The surface that this nanobody covers on its target, a bacterial PqqD family protein, is mostly helical. It combines aliphatic and aromatic side chains with several charged ones and extends onto loops near both ends of the chain. All structures and binding effects described here are computed, so however reasonable they look, none has been measured.

The target sequence is: MSVNLLDLIPQKKLESRENEDGTITILKPKYQNKFMKKYVLPRMKKPHFNVNLDEYGSFVWKHIDGDKTVEDIGKDLQKNFSEKIEPVYERLSVFIHSLVRYKFIEFKNYHPEKEEKGSK

The starting nanobody, which serves as the first lead, is: QVQLQESGGGLVQAGGSLRLSCAAAGRDLSEYAMGWFRQAPGKEREFVGTMWWDDDIAYYADSVKGRFIISRDNAKNTVYLQMNSLKPEDTAVYYCAAAYLKSLNFFFRYYWGQGTQVTVSS

Backbone model:
């Protein structure tokens, strides 16, 4: 039984920084397992890869606050970009899929394997 | 490049059901966002729905919500569109489409199948 994407509430799994031009860079740790994260990563000179988002991806990322649904974010996109963003929910569906696939976000209200989620 | 082939189209009476298949060659569909589209004569191509490959998450156009169900068979590298309670308005060429997830690109490009005709008679 499929869950409607638009009802889901995304939340960030990784830290990010805002660049001077307003775009977002997501900070992806080079290691994800518990041992490497605890004992190795903090001692590295360059502990993460930088993943740069464009203007549109950055807008979506900034609007992922752990409270807005995907539908709410789509409405924000329509308000800010008007016709340029259409068809907004089709585009947003693919982009959110990409963010989940890369483990940059998870959903607060969706637990496919009933596993613990990282903190907000 | 991924190559997509739709099948299962045909003529069906209103109120009937039909299942379309979309088989992929050359690439693993788990790397793509998969969707179904349709184009009626004289109309623009419209989005029908999408379902995520590894999760039970979907999004459907309002015109088909509750009547159409997208599913997948990972072992066969195939996506399905189950169409129920068909109406004459559902008459169209149906297309399977794939968008590559790697790019994190909001303005992505679809790879399209050849399409399969569905005709719903009253």
């Amino acid at each position: 039984m499929s869950v409607n994407l638009l009802d889901l509430i995304p939340q960030k799994k990784l830290e990010s920084r805002e660049n001077e031009d307003g775009t977002i860079t997501i900070l992806k740790p080079k290691y994800q397992n518990k041992f490497m994260k605890k004992y190795v990563l903090p001692r590295m000179k360059k502990p993460h890869f930088n993943v740069n988002l464009d203007e549109y991806g950055s807008f979506v990322w900034k609007h992922i606050d752990g409270d807005k649904t995907v539908e709410d974010i789509g409405k924000d996109l329509q308000k800010n970009f008007s016709e340029k963003i259409e068809p907004v929910y089709e585009r947003l569906s693919v982009f959110i899929h990409s963010l989940v696939r890369y483990k940059f976000i998870e959903f607060k209200n969706y637990h496919p394997e009933k596993e613990e989620k990282g903190s907000k | 490049q991924v190559q997509l082939q739709e099948s299962g189209g045909g003529l069906v009476q209103a109120g009937g059901s039909l299942r379309l298949s979309c088989a992929a060659a050359g690439r693993d569909l788990s790397e793509y966002a998969m969707g179904w589209f349709r184009q009626a004569p004289g109309k623009e191509r419209e989005f029908v729905g999408t379902m995520w490959w590894d999760d039970d998450i979907a999004y459907y156009a309002d015109s088909v919500k509750g009547r159409f169900i997208i599913s997948r068979d990972n072992a066969k590298n195939t996506v399905y569109l189950q169409m129920n309670s068909l109406k004459p308005e559902d008459t169209a060429v149906y297309y399977c489409a794939a968008a590559y997830l790697k790019s994190l690109n909001f303005f992505f490009r679809y790879y399209w199948g050849q399409g399969t005709q569905v005709t719903v008679s009253s």

Residues are numbered sequentially along each chain, not by an antibody scheme.

The first mutation, N105S, changes a CDR3 asparagine that has no consistent contact with the target. It is predicted to stabilize the complex and is kept. The serine only grazes target D54 and F95, but neighboring binder F106 gains a backbone hydrogen bond to target R91, so the smaller residue may help the loop settle.

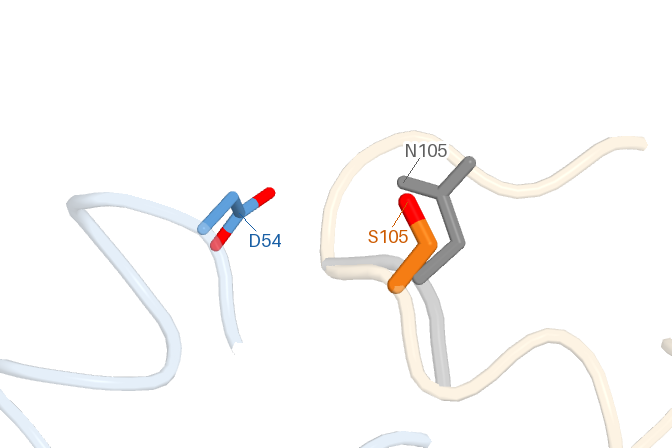
N105S beside target D54, with the old side chain in gray, the new one in orange and the target in blue. In every panel, a dashed line is a polar contact in that particular model; the text follows the consensus of the predictions, so the two can differ.

In CDR2, D55E lengthens an acidic side chain that rests against target Y110. The ranking is essentially unchanged, and D55 stays. Glutamate adds a hydrogen bond to that tyrosine, perhaps offset by losses between binder W52 and target L5 and between binder F106 and target R91.

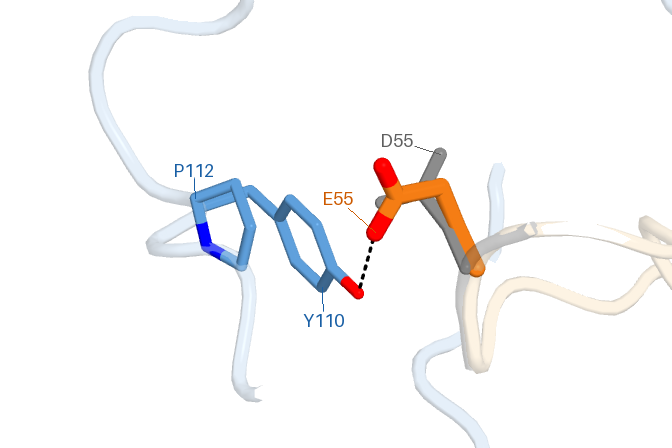
D55E with target Y110 and P112.

W52M replaces a CDR2 tryptophan lying against target L5, I96, H97, V100 and F107. The mutant ranks better and becomes the current lead. Methionine keeps all these partners except L5, while binder A33 gains target H97 and binder L101 gains target Y102. A slimmer, flexible hydrophobic group may let the surrounding residues fit more closely.

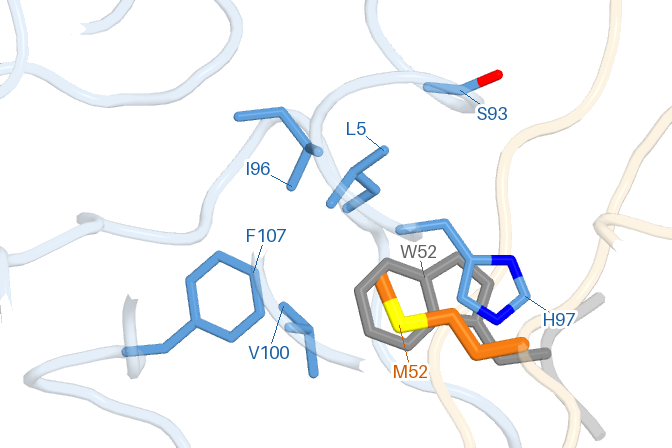
W52M with target L5, I96, H97, V100 and F107.

A33Q puts a longer, polar side chain in CDR1, where alanine touches target V94 and H97. The predicted effect is negative, and alanine is retained. Glutamine hydrogen-bonds to target S93 and H97, but binder M52 loses target V100 and F107. The new bonds apparently do not repay the disturbed packing.

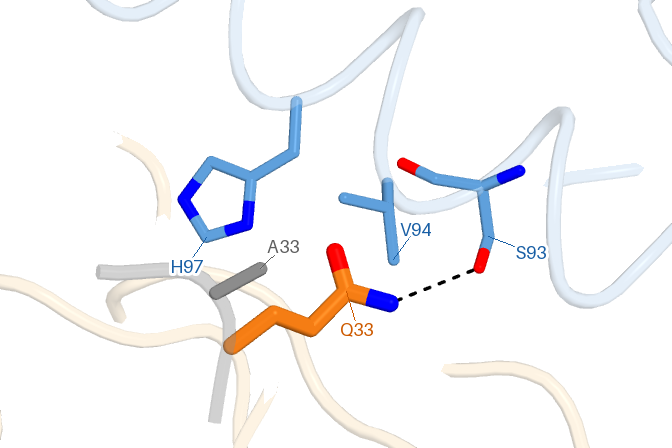
A33Q with target S93, V94 and H97.

F106Y adds a hydroxyl to a CDR3 ring seated among target Y56, G57, V60, L77, I85, R91, L92 and F95. The predicted effect is neutral, so the lead stands. Tyrosine hydrogen-bonds to the backbone of target I85 but gives up G57, V60, F95 and the backbone bond to R91, plausibly an even trade.

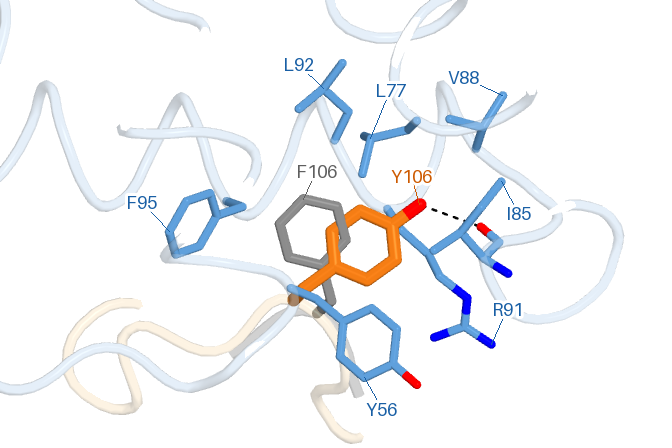
F106Y with target Y56, L77, I85, R91, L92 and F95.

F106L offers the same pocket a smaller, aliphatic side chain. This mutant is expected to be a stronger binder and takes over as the current lead. Leucine retains target Y56, V60, R91, L92 and F95, along with the backbone bond. Binder S105 now hydrogen-bonds to target D54, and binder F107 reaches target I85. Although leucine itself touches less of the pocket, the loop as a whole seems to fit better.

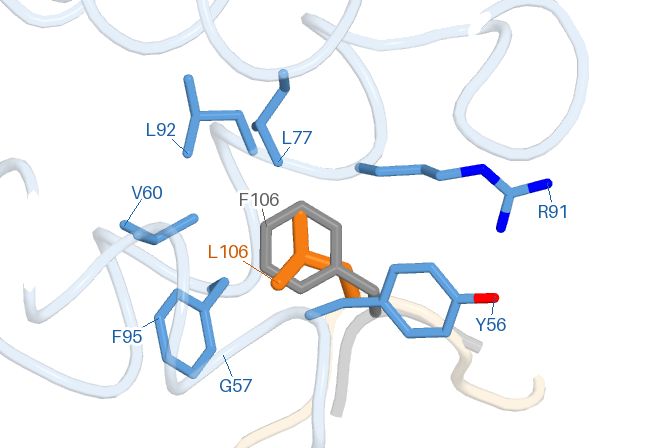
F106L with target Y56, V60, R91, L92 and F95.

L106H exchanges that leucine, in its largely hydrophobic surroundings, for a polar ring. The mutant ranks far worse and is discarded. Histidine loses the pocket contacts and merely brushes target D54, while binder L101 loses its backbone bond to target S98. Burying the ring's nitrogens without suitable partners is probably too costly.

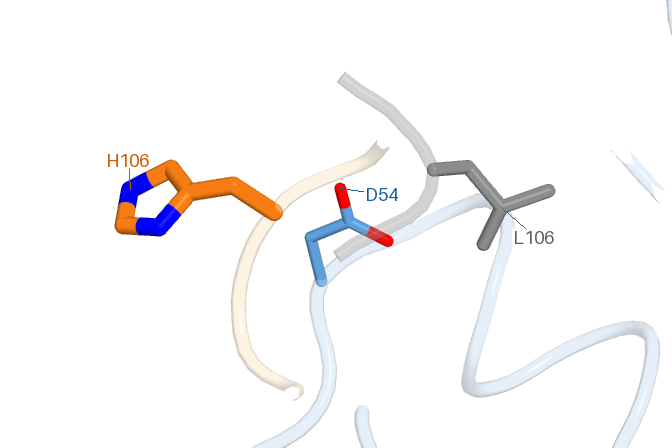
L106H near target D54, with the old binder superimposed on the new pose.

L101Y enlarges a CDR3 leucine that contacts target H97, S98, R101 and Y102 and makes a backbone hydrogen bond to S98. It is predicted to destabilize the complex greatly, so leucine stays. Tyrosine preserves most of these interactions but loses H97, and binder D56 loses its backbone bond to target Y110. The ring may be too bulky, though these modest changes do not fully explain the penalty.

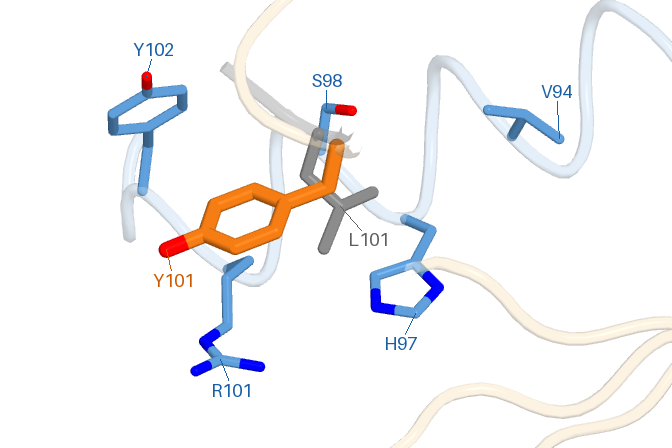
L101Y with target H97, S98, R101 and Y102.

D56Y alters a CDR2 residue whose backbone hydrogen-bonds to target V3 and Y110. The mutant ranks level with the current lead and is not adopted. Both bonds survive, consistent with a position that works mainly through its backbone.

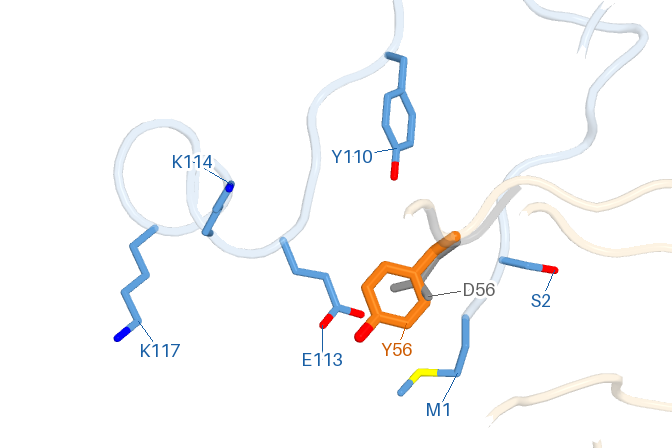
D56Y with target M1, S2, Y110, E113, K114 and K117.

S30G removes the side chain of a CDR1 serine that makes a backbone hydrogen bond to target R101. Predicted stability hardly moves, and serine remains. Glycine forms the same bond, suggesting that the hydroxyl contributes little.

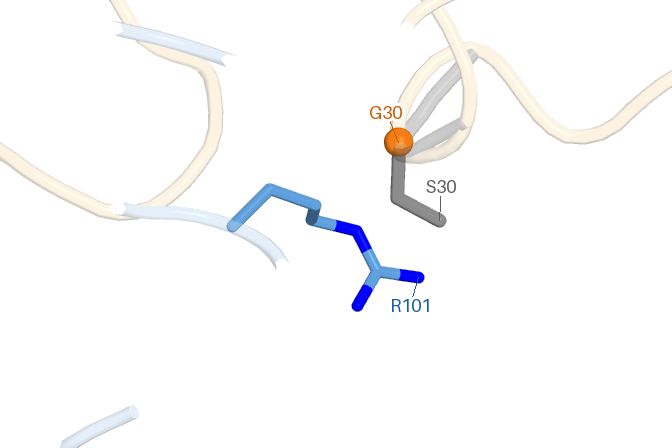
S30G with target R101.

In CDR3, L104Y replaces a leucine touching target S98 and F104. By the score the two designs are equivalent, and the lead is unchanged. Tyrosine also reaches target V51 and Y102, and binder D54 forms a salt bridge with target R101. Such gains may be canceled as binder A33 loses target H97 and binder S105 loses its bond to target D54.

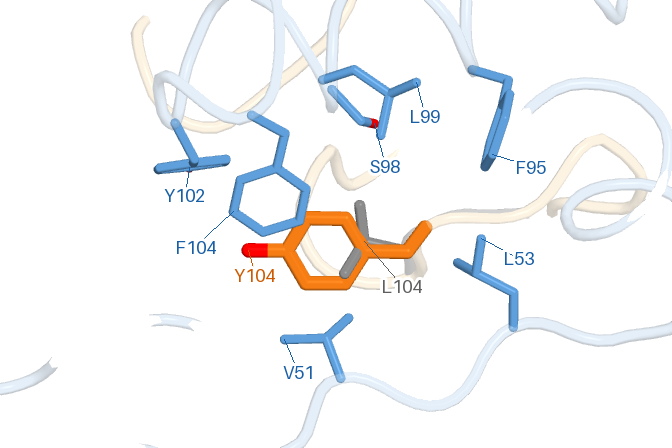
L104Y with target V51, S98, Y102 and F104.

L101S substitutes a small polar residue for the leucine spanning target H97, S98, R101 and Y102. The predicted effect is strongly negative, and the mutation is dropped. Serine keeps only the backbone bond to S98, and binder M52 loses target I96 and F107. That bond alone seems unable to replace the leucine's packing.

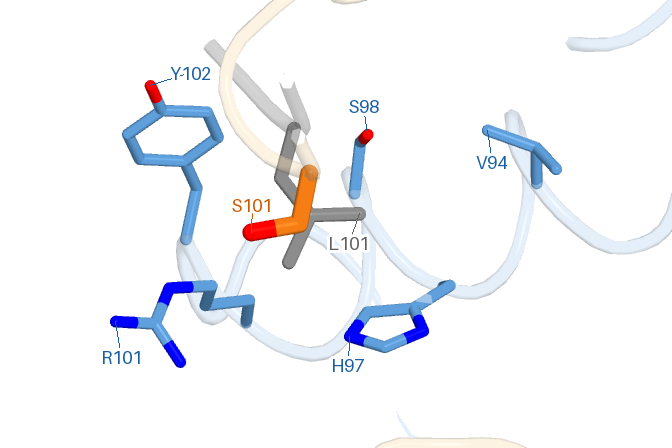
L101S with target H97, S98, R101 and Y102.

A99L adds bulk to a CDR3 alanine in only light contact with target V94. The mutant is far inferior by the score, so alanine stays. Leucine does lie against V94, but binder A33 loses that residue, binder L101 loses target Y102, and binder S105 loses its bond to target D54. The larger group likely displaces its neighbors.

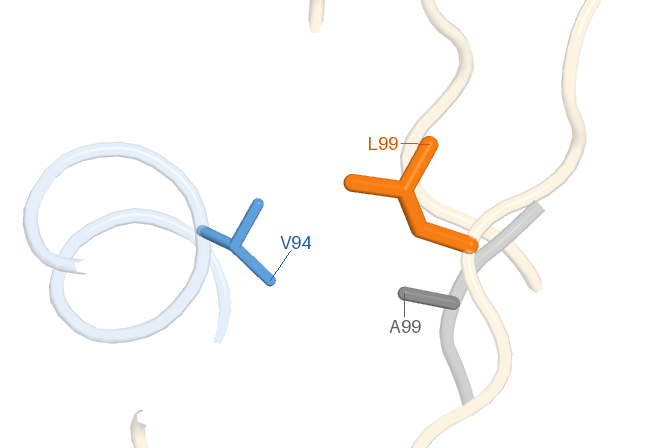
A99L with target V94.

K102R conserves the positive charge of a CDR3 residue resting on target Y102. No appreciable change in binding is predicted, and lysine is kept. Arginine makes the same contact, which either long side chain can presumably supply.

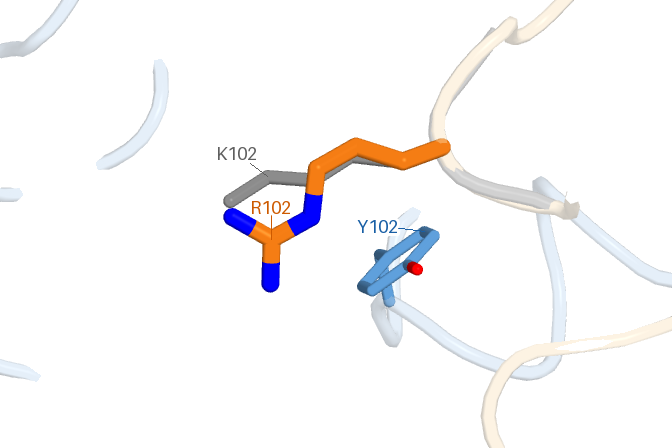
K102R with target Y102.

L101K introduces a charge where leucine meets target H97, S98, R101 and Y102. The mutant is expected to be a much weaker binder and is set aside. Lysine keeps its packing only with H97, loses the backbone bond to S98 and sits near the positive target R101. Repulsion probably compounds the loss of fit.

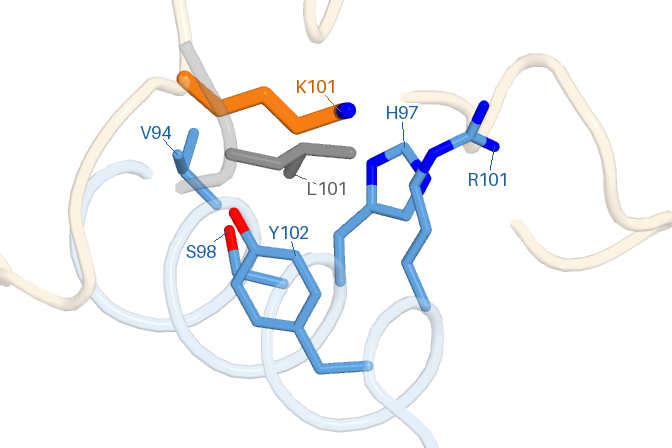
L101K with target H97, S98, R101 and Y102.

F107D places an acid in CDR3, where the binder's phenylalanine contacts target Y56, I85 and R91. It ranks about the same, leaving the lead in place. Aspartate still touches target Y56 and forms a salt bridge with R91, which may compensate for losing I85 and approaching the negative target D54.

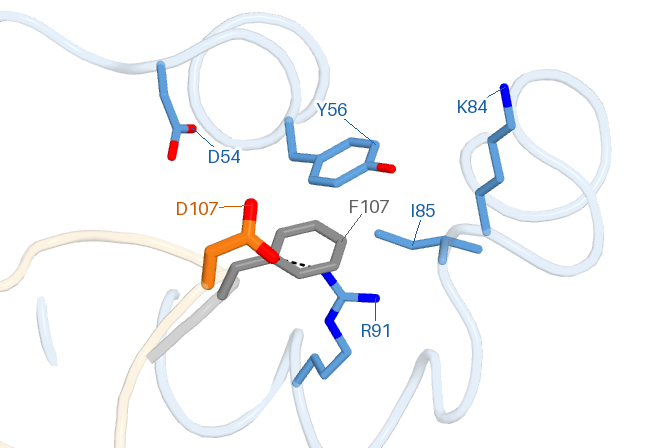
F107D with target D54, Y56, I85 and R91.

A33L brings a larger hydrophobic group to the CDR1 alanine beside target V94 and H97. It is predicted to destabilize the complex and is not kept. Leucine touches the same residues, but binder M52 loses target I96 and F107. Since glutamine also disturbs M52, size is a likelier problem here than polarity.

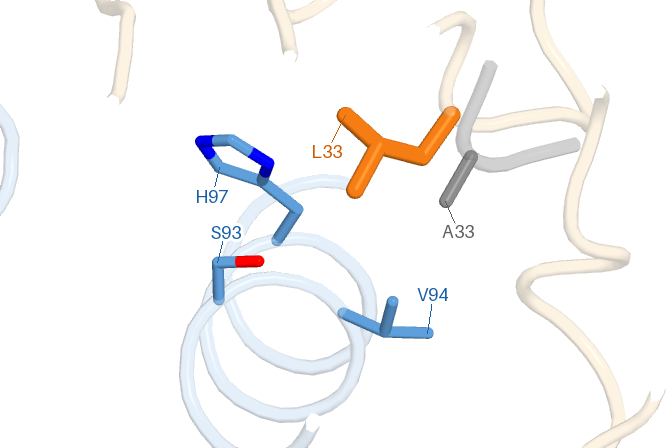
A33L with target S93, V94 and H97.

The best design overall is W52M/N105S/F106L, which ranks far better than the starting nanobody and has a confidently predicted interface. Its sequence is: QVQLQESGGGLVQAGGSLRLSCAAAGRDLSEYAMGWFRQAPGKEREFVGTMMWDDDIAYYADSVKGRFIISRDNAKNTVYLQMNSLKPEDTAVYYCAAAYLKSLSLFFRYYWGQGTQVTVSS

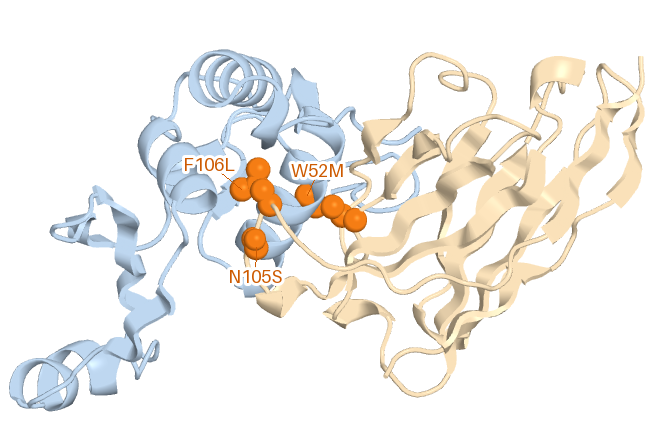
The final complex, with the target in pale blue, the binder in pale orange and the side chains of W52M/N105S/F106L as orange spheres.

Against this target, the predictions favor hydrophobic side chains of moderate size at the core of the interface. Binder position 52 does better with methionine than tryptophan against target I96, H97, V100 and F107. Position 106 prefers leucine in the pocket lined by target Y56, V60, L92 and F95, tolerating phenylalanine or tyrosine but not histidine. Position 101 also favors leucine, with the aromatic, small polar and positive replacements all faring far worse. Serine is preferred to asparagine at 105, where it can bond to target D54.

Around this core, the modelled complex retains backbone hydrogen bonds from binder positions 30, 56 and 58, and the substitutions tried at 30, 55, 56, 102, 104 and 107 make little difference. The predictions favor keeping alanine at binder positions 33 and 99 and avoiding extra bulk there, since larger residues appear to disturb the packing nearby.